# Tuning an antibody against a Dyella cupin

The target is a cupin domain-containing protein from Dyella, and this sequence may be just one domain of it.

Target sequence: MEVILVVYQPGVSAPPHHHSVAGLNYVLEGSAESAYGKDAPKLYRAGETFQDLPGVPHTVFRNADAHKVLRFLIFANVHSDQPYTIAD

The binder is an antibody Fv, made of a heavy and a light variable domain.

Starting sequences: VH: EVQLVESGGGLVKPGGSLRLSCAASGFTSNTDTLHWVRQAPGKGLEWVSSINGVTLQIYYADSVKGRFTISRDNSGNSLFLQMNSLRVEDTAVYYCARDPQRVSLYPTEDDQINWGQGTLVTVSS VL: QSVLTQTPSASGTPGQRVTISCSGSRSNIGLGDVYWFQQFPGAAPQLLIYRNDQRPSGVPARFSGSKSDTSASLAISGLRSEDEAHYYCAATTDDPSALVFGGGTKVTVL

Computed backbone of the complex, before any changes:
């Protein structure tokens, strides 16, 4: 089990991607906008969690705030021989 | 163990192009940030570019922005630096580095940064 | 032009203690983690200290790191002739994907 600190500067978006293993995301500071597949985006704030499932397209992910930093932790078992994050 | 091997360096005239490669082996962690760092002859270390293995975000030093392009293959085992419009001041040994940048309750060997041995780029008329 | 500031040189005789300082800002050394690297001529940098004060396996205990506010220090106790090298500090920033480097300190053993 690894714990990964992730930082997104204001307004930054990830490209469409998926993960090779499951991850639990815990927001420390700021807010994240996240969506999978065809689902509508949801907003997650400090103290809230959201889950990445293996192989599920993470179609929207971004720092939802134009002025504040987003910080969150990822809890995942990343000892596989595949990259954790794979661009789509 | 963990190995990073750079290749693709050489002699090139100003205005030319080179593509550097870094082959990574000996570890299965694939959340790491990968960097290109260079060192001009007789000078210190200078960060050039990074790609974050978790977010896929890409960063460049101002001195190379618009001329260099970093990329990583989907296996996570190869890092590349496409260098265009080369200048004499780009002459340096180019290293790739693996940086875990993880928060850990227990420090481990996986928390350590690793370097390759470097590849020399000479830009000269 | 380095982001972190190191004095360019330091010297000592065998057995002495040499301290190298590294000065930065809140956004790097203050909030981030500090690394120290040793570099011999013609070789790649090698890790001495990570996460401010941790030594990797194989690094002698005479090397120690510390951090206070926006500054960091590397101390070499019991200086030996083989410690003659360049020493670089580096730090993560408040975006941990970026690194900033010091200009290096040449340690000379007299």
């Amino acid at each position: 089990m690894e714990v990964i600190l992730v930082v997104y500067q204001p307004g930054v978006s990830a490209p469409p991607h998926h993960h090779s293993v499951a991850g639990l995301n815990y927001v420390l500071e700021g807010s994240a906008e996240s969506a999978y597949g065809k689902d509508a985006p949801k907003l997650y704030r400090a103290g809230e969690t959201f889950q990445d499932l293996p192989g599920v397209p993470h179609t929207v992910f971004r720092n939802a705030d134009a002025h504040k930093v987003l910080r969150f932790l990822i809890f995942a078992n990343v000892h596989s021989d595949q990259p954790y994050t794979i661009a789509d | 163990e963990v190995q990073l091997v750079e290749s693709g360096g050489g002699l090139v005239k100003p205005g030319g192009s080179l593509r550097l490669s870094c082959a990574a082996s000996g570890f299965t962690s694939n959340t790491d940030t990968l960097h290109w760092v260079r060192q001009a002859p007789g000078k210190g270390l200078e960060w050039v570019s990074s790609i974050n293995g978790v977010t896929l975000q890409i960063y460049y030093a101002d001195s190379v922005k618009g001329r260099f392009t970093i990329s990583r293959d989907n296996s996570g085992n190869s890092l590349f630096l496409q260098m265009n419009s080369l200048r004499v001041e780009d002459t340096a040994v180019y290293y790739c580095a693996r940086d875990p940048q993880r928060v850990s309750l227990y420090p481990t060997e996986d928390d350590q940064i690793n370097w390759g041995q470097g590849t020399l780029v000479t830009v000269s008329s | 032009q380095s982001v972190l500031t190191q004095t360019p040189s330091a010297s000592g005789t065998p057995g002495q203690r040499v301290t190298i300082s590294c000065s930065g800002s809140r956004s790097n050394i203050g909030l981030g983690d500090v690394y120290w690297f040793q570099q011999f001529p013609g070789a790649a940098p090698q890790l001495l200290i990570y996460r401010n004060d941790q030594r990797p396996s194989g690094v002698p205990a005479r090397f120690s790191g510390s951090k206070s506010d926006t500054s960091a220090s590397l101390a070499i106790s019991g200086l030996r002739s083989e410690d003659e090298a360049h020493y670089y500090c580096a730090a993560t920033t408040d975006d941990p994907s970026a690194l900033v480097f010091g200009g290096g300190t040449k340690v000379t053993v007299l």

The site spans the target's opening strand (Glu2 to Tyr8), the following loop, Arg71 and the stretch from Val78 to Ala87. Antibody residues carry H: for the heavy chain or L: for the light, while target residues have no prefix. Numbering runs sequentially along each chain.

Every structure and binding outcome here is a computational prediction, with no assay behind it. Each trial is compared with the parent sequence, the best design up to that point.

## Trial 1: H:p.Val54Tyr + H:p.Leu56Pro

This variant is predicted to bind much more weakly. In the parent's CDR-H2, H:Val54 rests against Ile4 and Tyr84 and makes a backbone hydrogen bond to Thr85, while H:Leu56 covers Pro15, Thr85 and Ala87. The variant yields no reliable pose, so crowding by tyrosine or backbone strain from proline can only be guessed at.

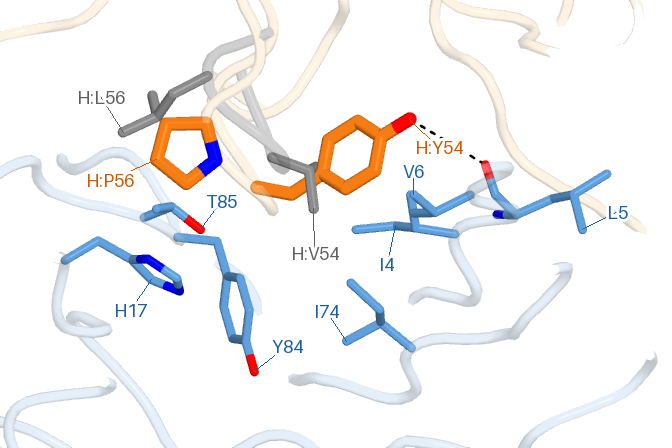
H:p.Val54Tyr + H:p.Leu56Pro near Ile4, Tyr84 and Thr85, with old side chains gray, new ones orange and target residues blue. Here and below, any dashes link polar atoms that lie close in one sampled model; the text follows the consensus of the predictions, so the two can differ.

## Trial 2: H:p.Leu56Thr + H:p.Val103Ile

Predicted binding weakens. The shorter, more polar H:Thr56 touches Thr85 but misses Pro15 and Ala87. In CDR-H3, H:Ile103 keeps the backbone bond to Val3 but stops packing against Leu5. Lost nonpolar contact plausibly outweighs the new contacts that H:Asn30 makes.

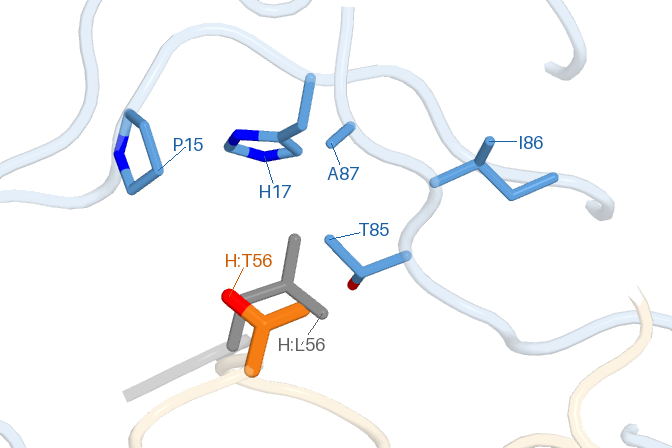
H:p.Leu56Thr beside Pro15, Thr85 and Ala87.

## Trial 3: H:p.Thr28Ile + H:p.Asn30Leu + H:p.Arg102Lys

These changes are predicted to weaken binding greatly. In CDR-H1, position 28 stays peripheral, and H:Leu30 cannot reproduce asparagine's hydrogen bond to the Gln82 backbone. H:Lys102 still touches Glu2 but lacks arginine's salt bridge. Either polar loss could contribute.

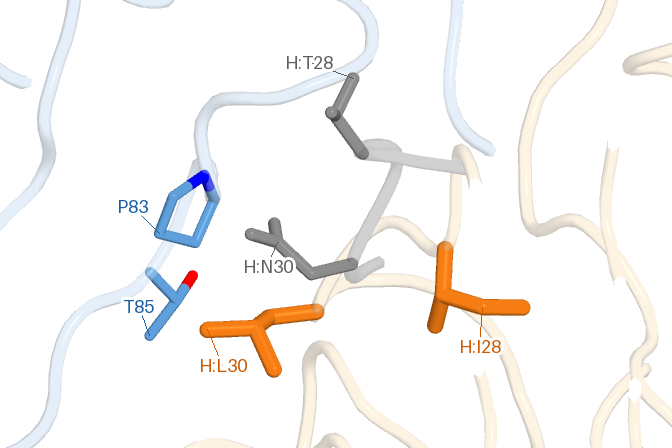
H:p.Asn30Leu + H:p.Thr28Ile with Pro83 and Thr85, the old binder laid onto the new pose.

## Trial 4: H:p.Gly53Leu + H:p.Gln57Phe + L:p.Pro96Leu

The design is predicted to bind more tightly and becomes the parent sequence. H:Gln57 touched Val12 and hydrogen-bonded to the Ser13 backbone. Phenylalanine gives up that bond to lie against Tyr8, Val12 and Ala14, a patch well suited to an aromatic ring.

In CDR-L3, L:Leu96 adds Leu5 to proline's contact with Val7, while position 53 still only grazes Thr85. Broader hydrophobic coverage is a likely explanation, though the credit cannot be divided.

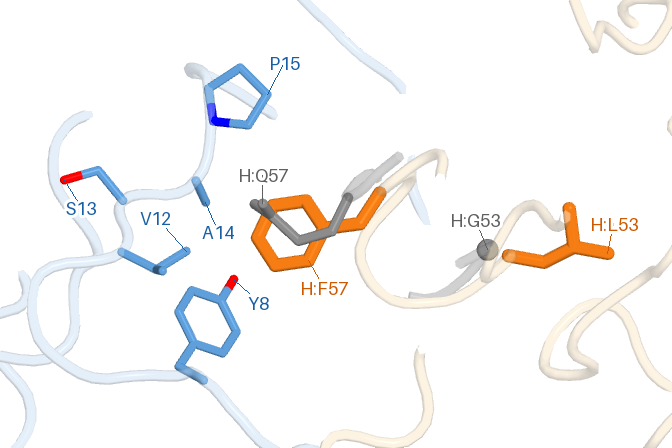
H:p.Gln57Phe + H:p.Gly53Leu with Tyr8, Val12 and Ala14.

## Trial 5: H:p.Phe57Ile + L:p.Asp94Asn

Here the prediction is for weaker binding. H:Ile57 keeps Tyr8 and Val12 but loses Ala14, suggesting that the flat ring covers this patch better. L:Asn94 preserves the backbone bond to Arg71, although it removes a negative charge near that positive residue.

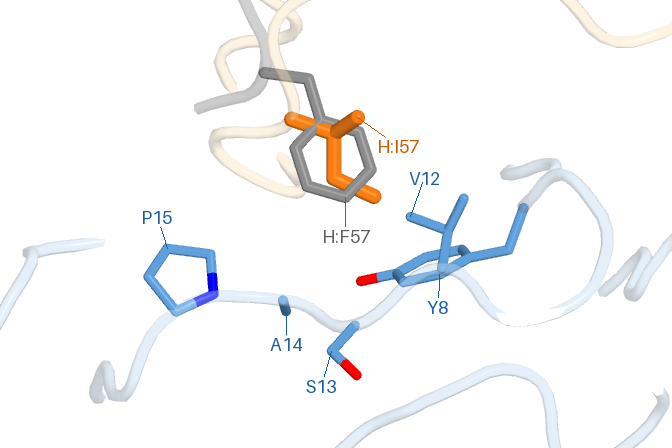
H:p.Phe57Ile beside Tyr8, Val12 and Ala14.

## Trial 6: H:p.Ser29Ala + H:p.Leu53Trp

The pair is predicted to bind more weakly. Alanine lacks the hydroxyl of H:Ser29, and the hydrogen bonds to Glu2 from both this position and H:Thr31 disappear. H:Trp53 adds bulk yet merely brushes Thr85, as leucine did. A regained salt bridge from H:Arg102 to Glu2 apparently does not compensate.

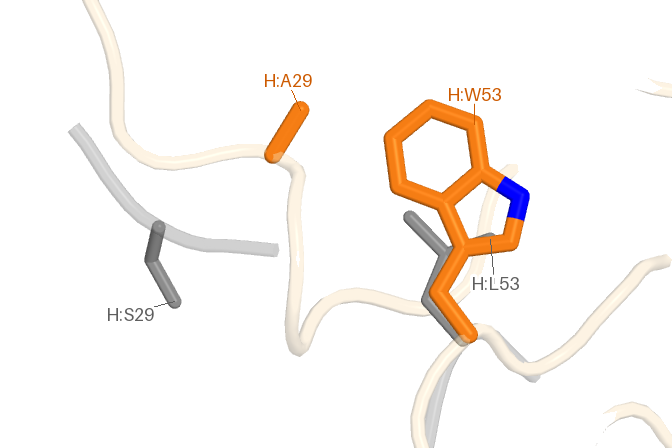
H:p.Ser29Ala + H:p.Leu53Trp, with the old binder laid onto the new pose and no target residue close enough to draw.

## Trial 7: H:p.Asn30Gly + L:p.Leu31Tyr

Predicted binding is about the same, and the parent sequence stays. Glycine forfeits H:Asn30's hydrogen bonds to the backbone of Ser80 and Gln82. In CDR-L1, tyrosine packs against and hydrogen-bonds to Arg71, which leucine hardly reached, and the H:Arg102 salt bridge appears again. Gains and losses may cancel.

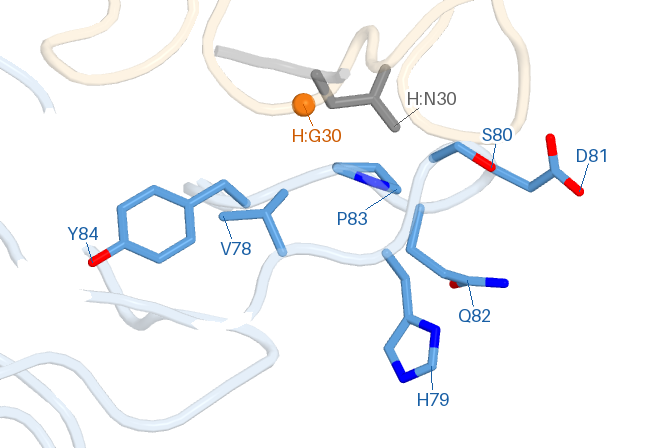
H:p.Asn30Gly beside Ser80, Gln82 and Pro83.

## Trial 8: H:p.Val54His + H:p.Arg102Val + H:p.Val103Leu

Binding is predicted to be far weaker. The changes replace H:Val54 against Ile4 and Tyr84, H:Arg102 beside Glu2 and H:Val103 along Val3. With no trustworthy pose, the contacts cannot show which matters most.

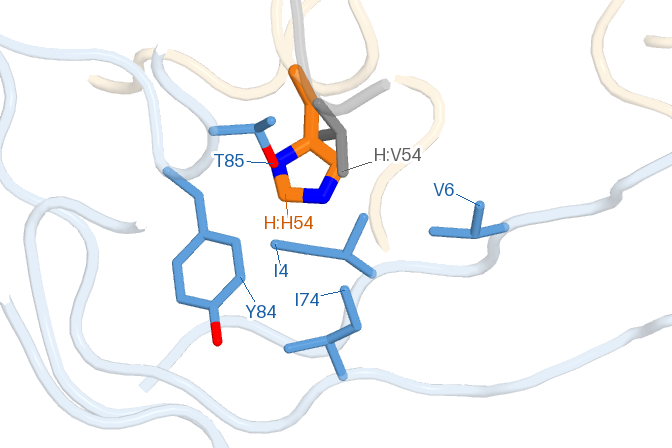
H:p.Val54His near Ile4, Tyr84 and Thr85.

## Trial 9: H:p.Asn30Asp + L:p.Asp95Tyr

This combination is predicted to bind more weakly. H:Asp30 still touches Pro83 but loses the bonds to Ser80 and Gln82, probably because a carboxylate cannot donate hydrogen bonds to backbone carbonyls. L:Tyr95 keeps aspartate's contact with Gln9 and adds Val69, without rescuing the design.

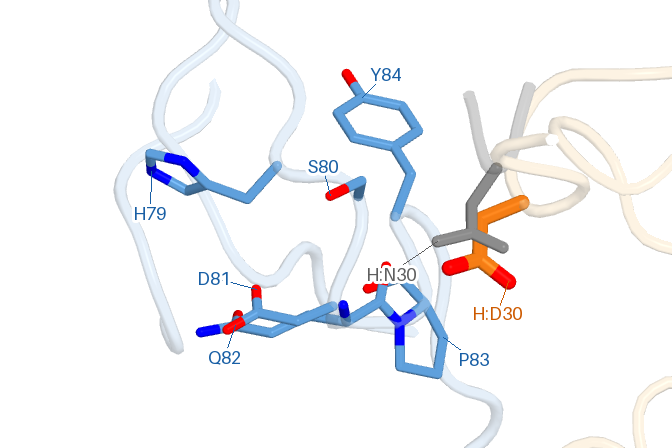
H:p.Asn30Asp beside Ser80, Gln82 and Pro83.

## Trial 10: H:p.Gln101Asn + L:p.Thr92Lys

Tighter binding is predicted, and both changes enter the parent sequence. H:Gln101 only skimmed Leu5, whereas H:Asn101 forms a backbone-to-backbone hydrogen bond with it. The H:Arg102 salt bridge to Glu2 also returns. CDR-H3 may sit better along the strand, while light-chain position 92 has no stable target contact before or after.

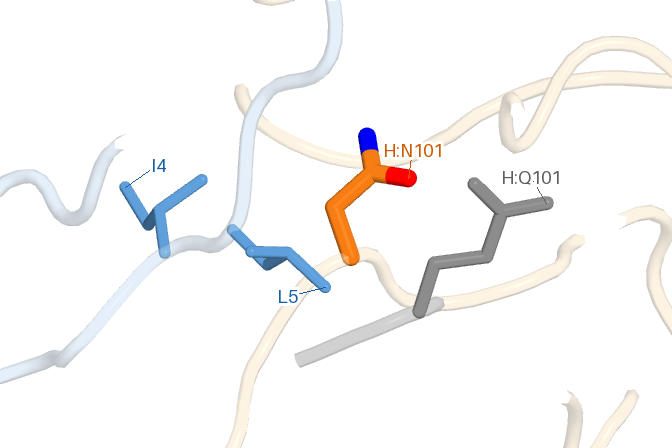
H:p.Gln101Asn beside Ile4 and Leu5.

## Trial 11: H:p.Thr31Ile + H:p.Asp99Thr

The variant is predicted to bind more tightly and takes over as the parent sequence. H:Ile31 retains threonine's contacts with Ile4, Val78 and Tyr84 and also packs against Glu2. Replacing a hydroxyl with hydrocarbon should suit this largely nonpolar cluster. Position 99 has no lasting target contact in either form, though an indirect effect is possible.

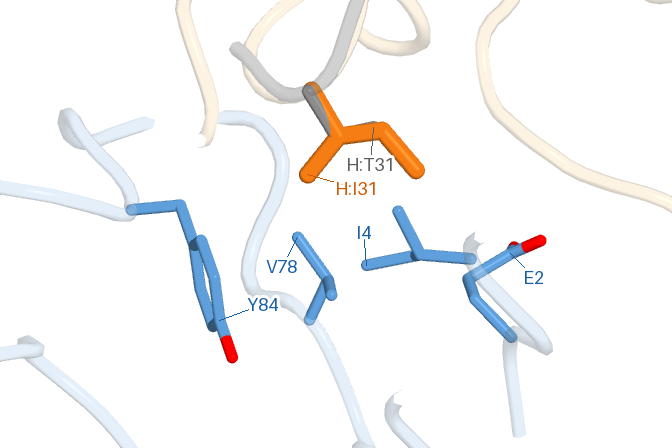
H:p.Thr31Ile among Glu2, Ile4, Val78 and Tyr84.

## Trial 12: H:p.Ile31Thr + H:p.Asn101Gln

These reversions are predicted to weaken binding. H:Thr31 trades packing against Glu2 for a hydrogen bond, and H:Val103 loses contact with Leu5. H:Gln101 keeps the backbone bond to Leu5, so that bond does not require asparagine. Poorer nonpolar packing is the likelier cause.

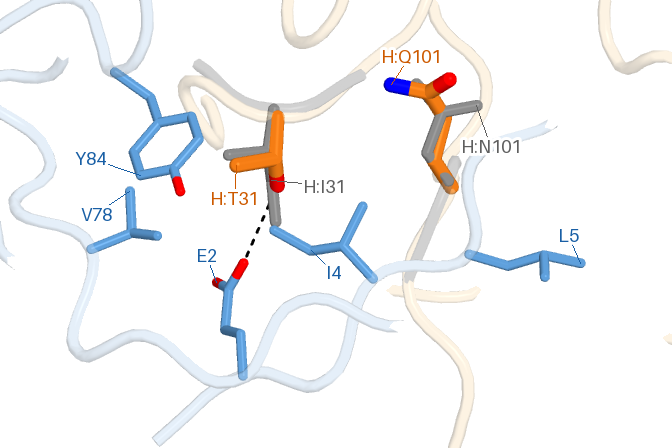
H:p.Ile31Thr + H:p.Asn101Gln with Glu2, Ile4, Leu5 and Tyr84.

## Trial 13: H:p.Ile31Leu + H:p.Thr55Trp

The result is predicted to bind much more weakly. H:Thr55 sat at the fringe of Val6, Tyr8 and Pro15, while tryptophan reaches in as far as His17, His19 and Phe61. However, H:Leu31 misses Glu2 and Tyr84, H:Val54 also loses Tyr84, and H:Asn30 loses its bonds to His79 and Gln82. The large ring may gain its contacts by displacing its neighbors.

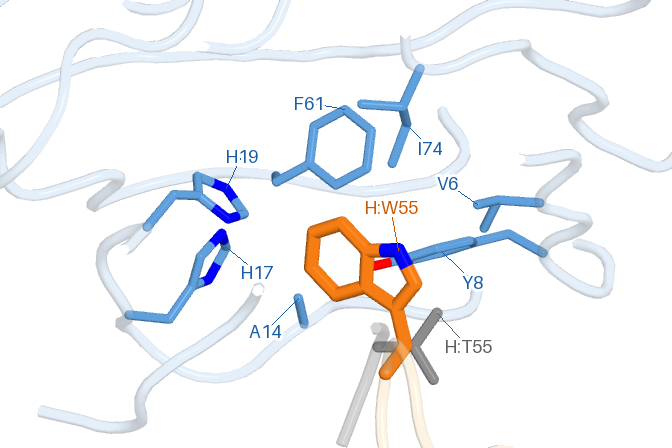
H:p.Thr55Trp among Val6, Tyr8, His17, His19 and Phe61.

## Trial 14: H:p.Leu53Phe + H:p.Val54Ile + H:p.Leu56Gly

Predicted binding falls sharply. H:Ile54 preserves valine's contacts, but H:Phe53 has no steady partner, and H:Gly56 has no side chain to cover Thr85 and Ala87. H:Ile31 and H:Phe57 lose contacts too, hinting at a wider shift.

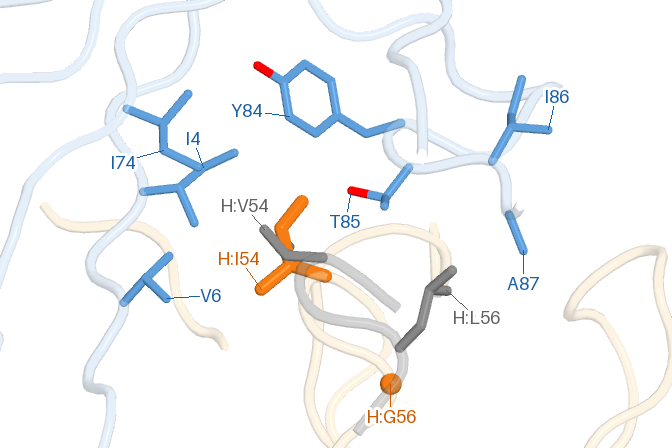
H:p.Val54Ile + H:p.Leu56Gly with Ile4, Tyr84, Thr85 and Ala87.

## Trial 15: H:p.Phe27Gln + H:p.Val54Leu

Much weaker binding is predicted. H:Leu54 keeps valine's contacts and adds Ile74, yet H:Ile31 slips off Glu2 and Tyr84, and H:Leu56 off Thr85. Leucine may be too long here. Alternatively, H:Phe27, whose faint contact with Ser80 vanishes with glutamine, may support CDR-H1 from within.

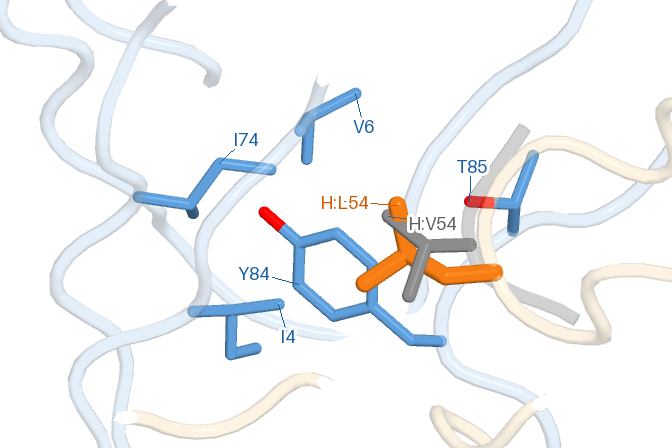
H:p.Val54Leu beside Ile4, Ile74 and Tyr84.

## Trial 16: H:p.Leu53Asn + H:p.Leu56Phe

This design is predicted to bind far more weakly. H:Asn53 loses leucine's slight touch on Thr85, and H:Phe56 keeps Thr85 but misses Ala87. Both H:Ile31 and H:Val54 leave Tyr84, suggesting that the changes unsettle the surrounding packing.

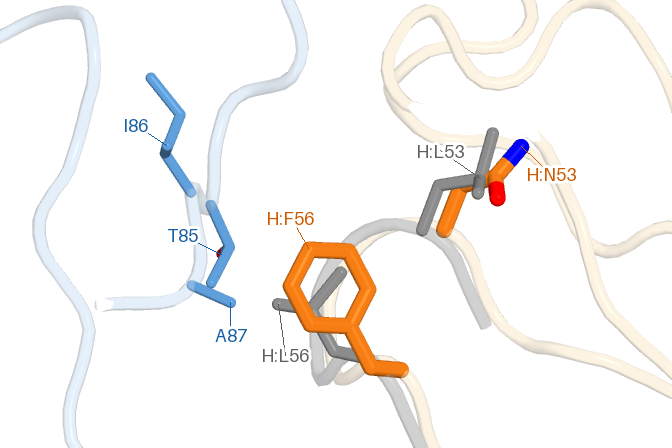
H:p.Leu56Phe + H:p.Leu53Asn near Thr85 and Ala87.

## Trial 17: H:p.Ile31Phe + H:p.Leu56Tyr + H:p.Arg102Tyr

Together, these aromatics are predicted to weaken binding considerably. H:Phe31 keeps the nonpolar cluster but loses Glu2, and H:Tyr56 gains a hydrogen bond to the Thr85 backbone while losing Ala87. Uncharged H:Tyr102 touches Glu2 but cannot form a salt bridge. Shape and charge may both play a part.

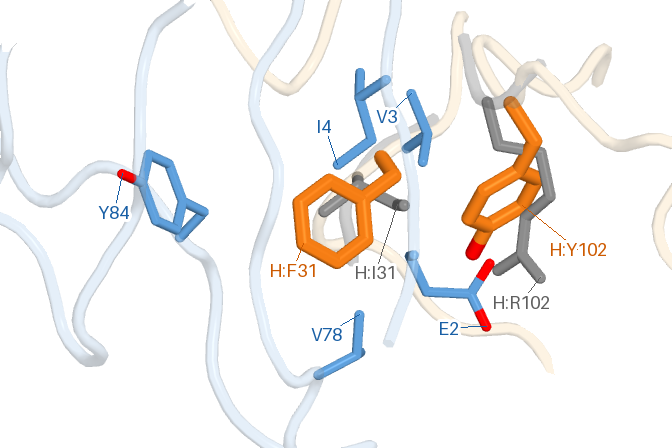
H:p.Ile31Phe + H:p.Arg102Tyr with Glu2, Ile4, Val78 and Tyr84.

## Trial 18: H:p.Leu56Ile + H:p.Asn101Phe

The prediction is for much weaker binding. H:Ile56 keeps Thr85 and Ala87 and adds Pro15. H:Phe101 packs against Ile4 and Val6, but the backbone bond to Leu5 is gone, as are the H:Arg102 salt bridge and the CDR-L3 hydrogen bonds to Arg71 and Gln9. The ring may be prying these loops off the target.

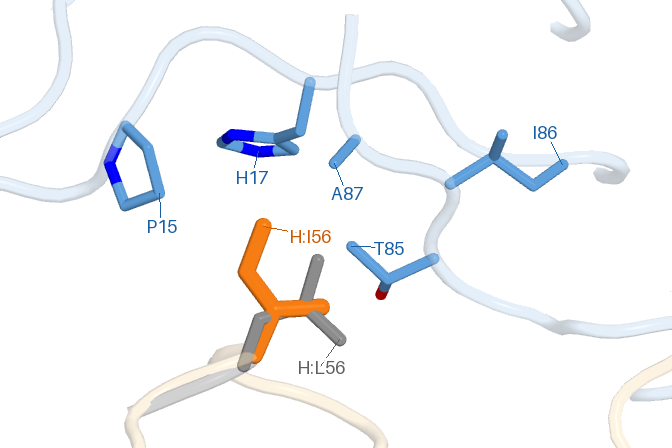
H:p.Leu56Ile beside Pro15, Thr85 and Ala87.

## The best design

The design from trial 11 is the best overall, with a confidently modelled interface and far tighter predicted binding than the start. It carries H:p.Thr31Ile + H:p.Gly53Leu + H:p.Gln57Phe + H:p.Asp99Thr + H:p.Gln101Asn + L:p.Thr92Lys + L:p.Pro96Leu.

Final sequences: VH: EVQLVESGGGLVKPGGSLRLSCAASGFTSNIDTLHWVRQAPGKGLEWVSSINLVTLFIYYADSVKGRFTISRDNSGNSLFLQMNSLRVEDTAVYYCARTPNRVSLYPTEDDQINWGQGTLVTVSS VL: QSVLTQTPSASGTPGQRVTISCSGSRSNIGLGDVYWFQQFPGAAPQLLIYRNDQRPSGVPARFSGSKSDTSASLAISGLRSEDEAHYYCAAKTDDLSALVFGGGTKVTVL

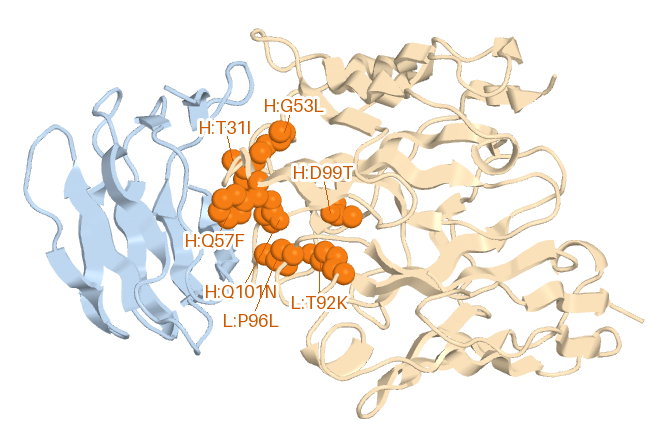
The whole final complex, with the target pale blue, the binder pale orange and side chains that differ from the start as orange spheres.

## What this target wants

Every trial combines changes, so single-position preferences remain inferences. The predictions favor closely fitted hydrophobic side chains: H:Ile31 and H:Val54 against Ile4 and Tyr84, H:Leu56 over Thr85 and Ala87, H:Phe57 on Tyr8, Val12 and Ala14, and L:Leu96 on Leu5 and Val7.

They also favor compact H:Asn101 and H:Val103 pairing with the backbone of Leu5 and Val3, and positive H:Arg102 facing Glu2. H:Asn30 supplies a hydrogen-bond donor to the loop around Gln82, though its loss is tolerated alongside L:Tyr31. L:Asp94 and L:Asp95 add hydrogen bonds to Arg71 and Gln9.

The predictions argue against enlarging H:Val54, replacing H:Leu56, or putting bulky rings at heavy-chain positions 31, 53, 55 and 101. On this surface, extra contacts at one position often come with losses at its neighbors.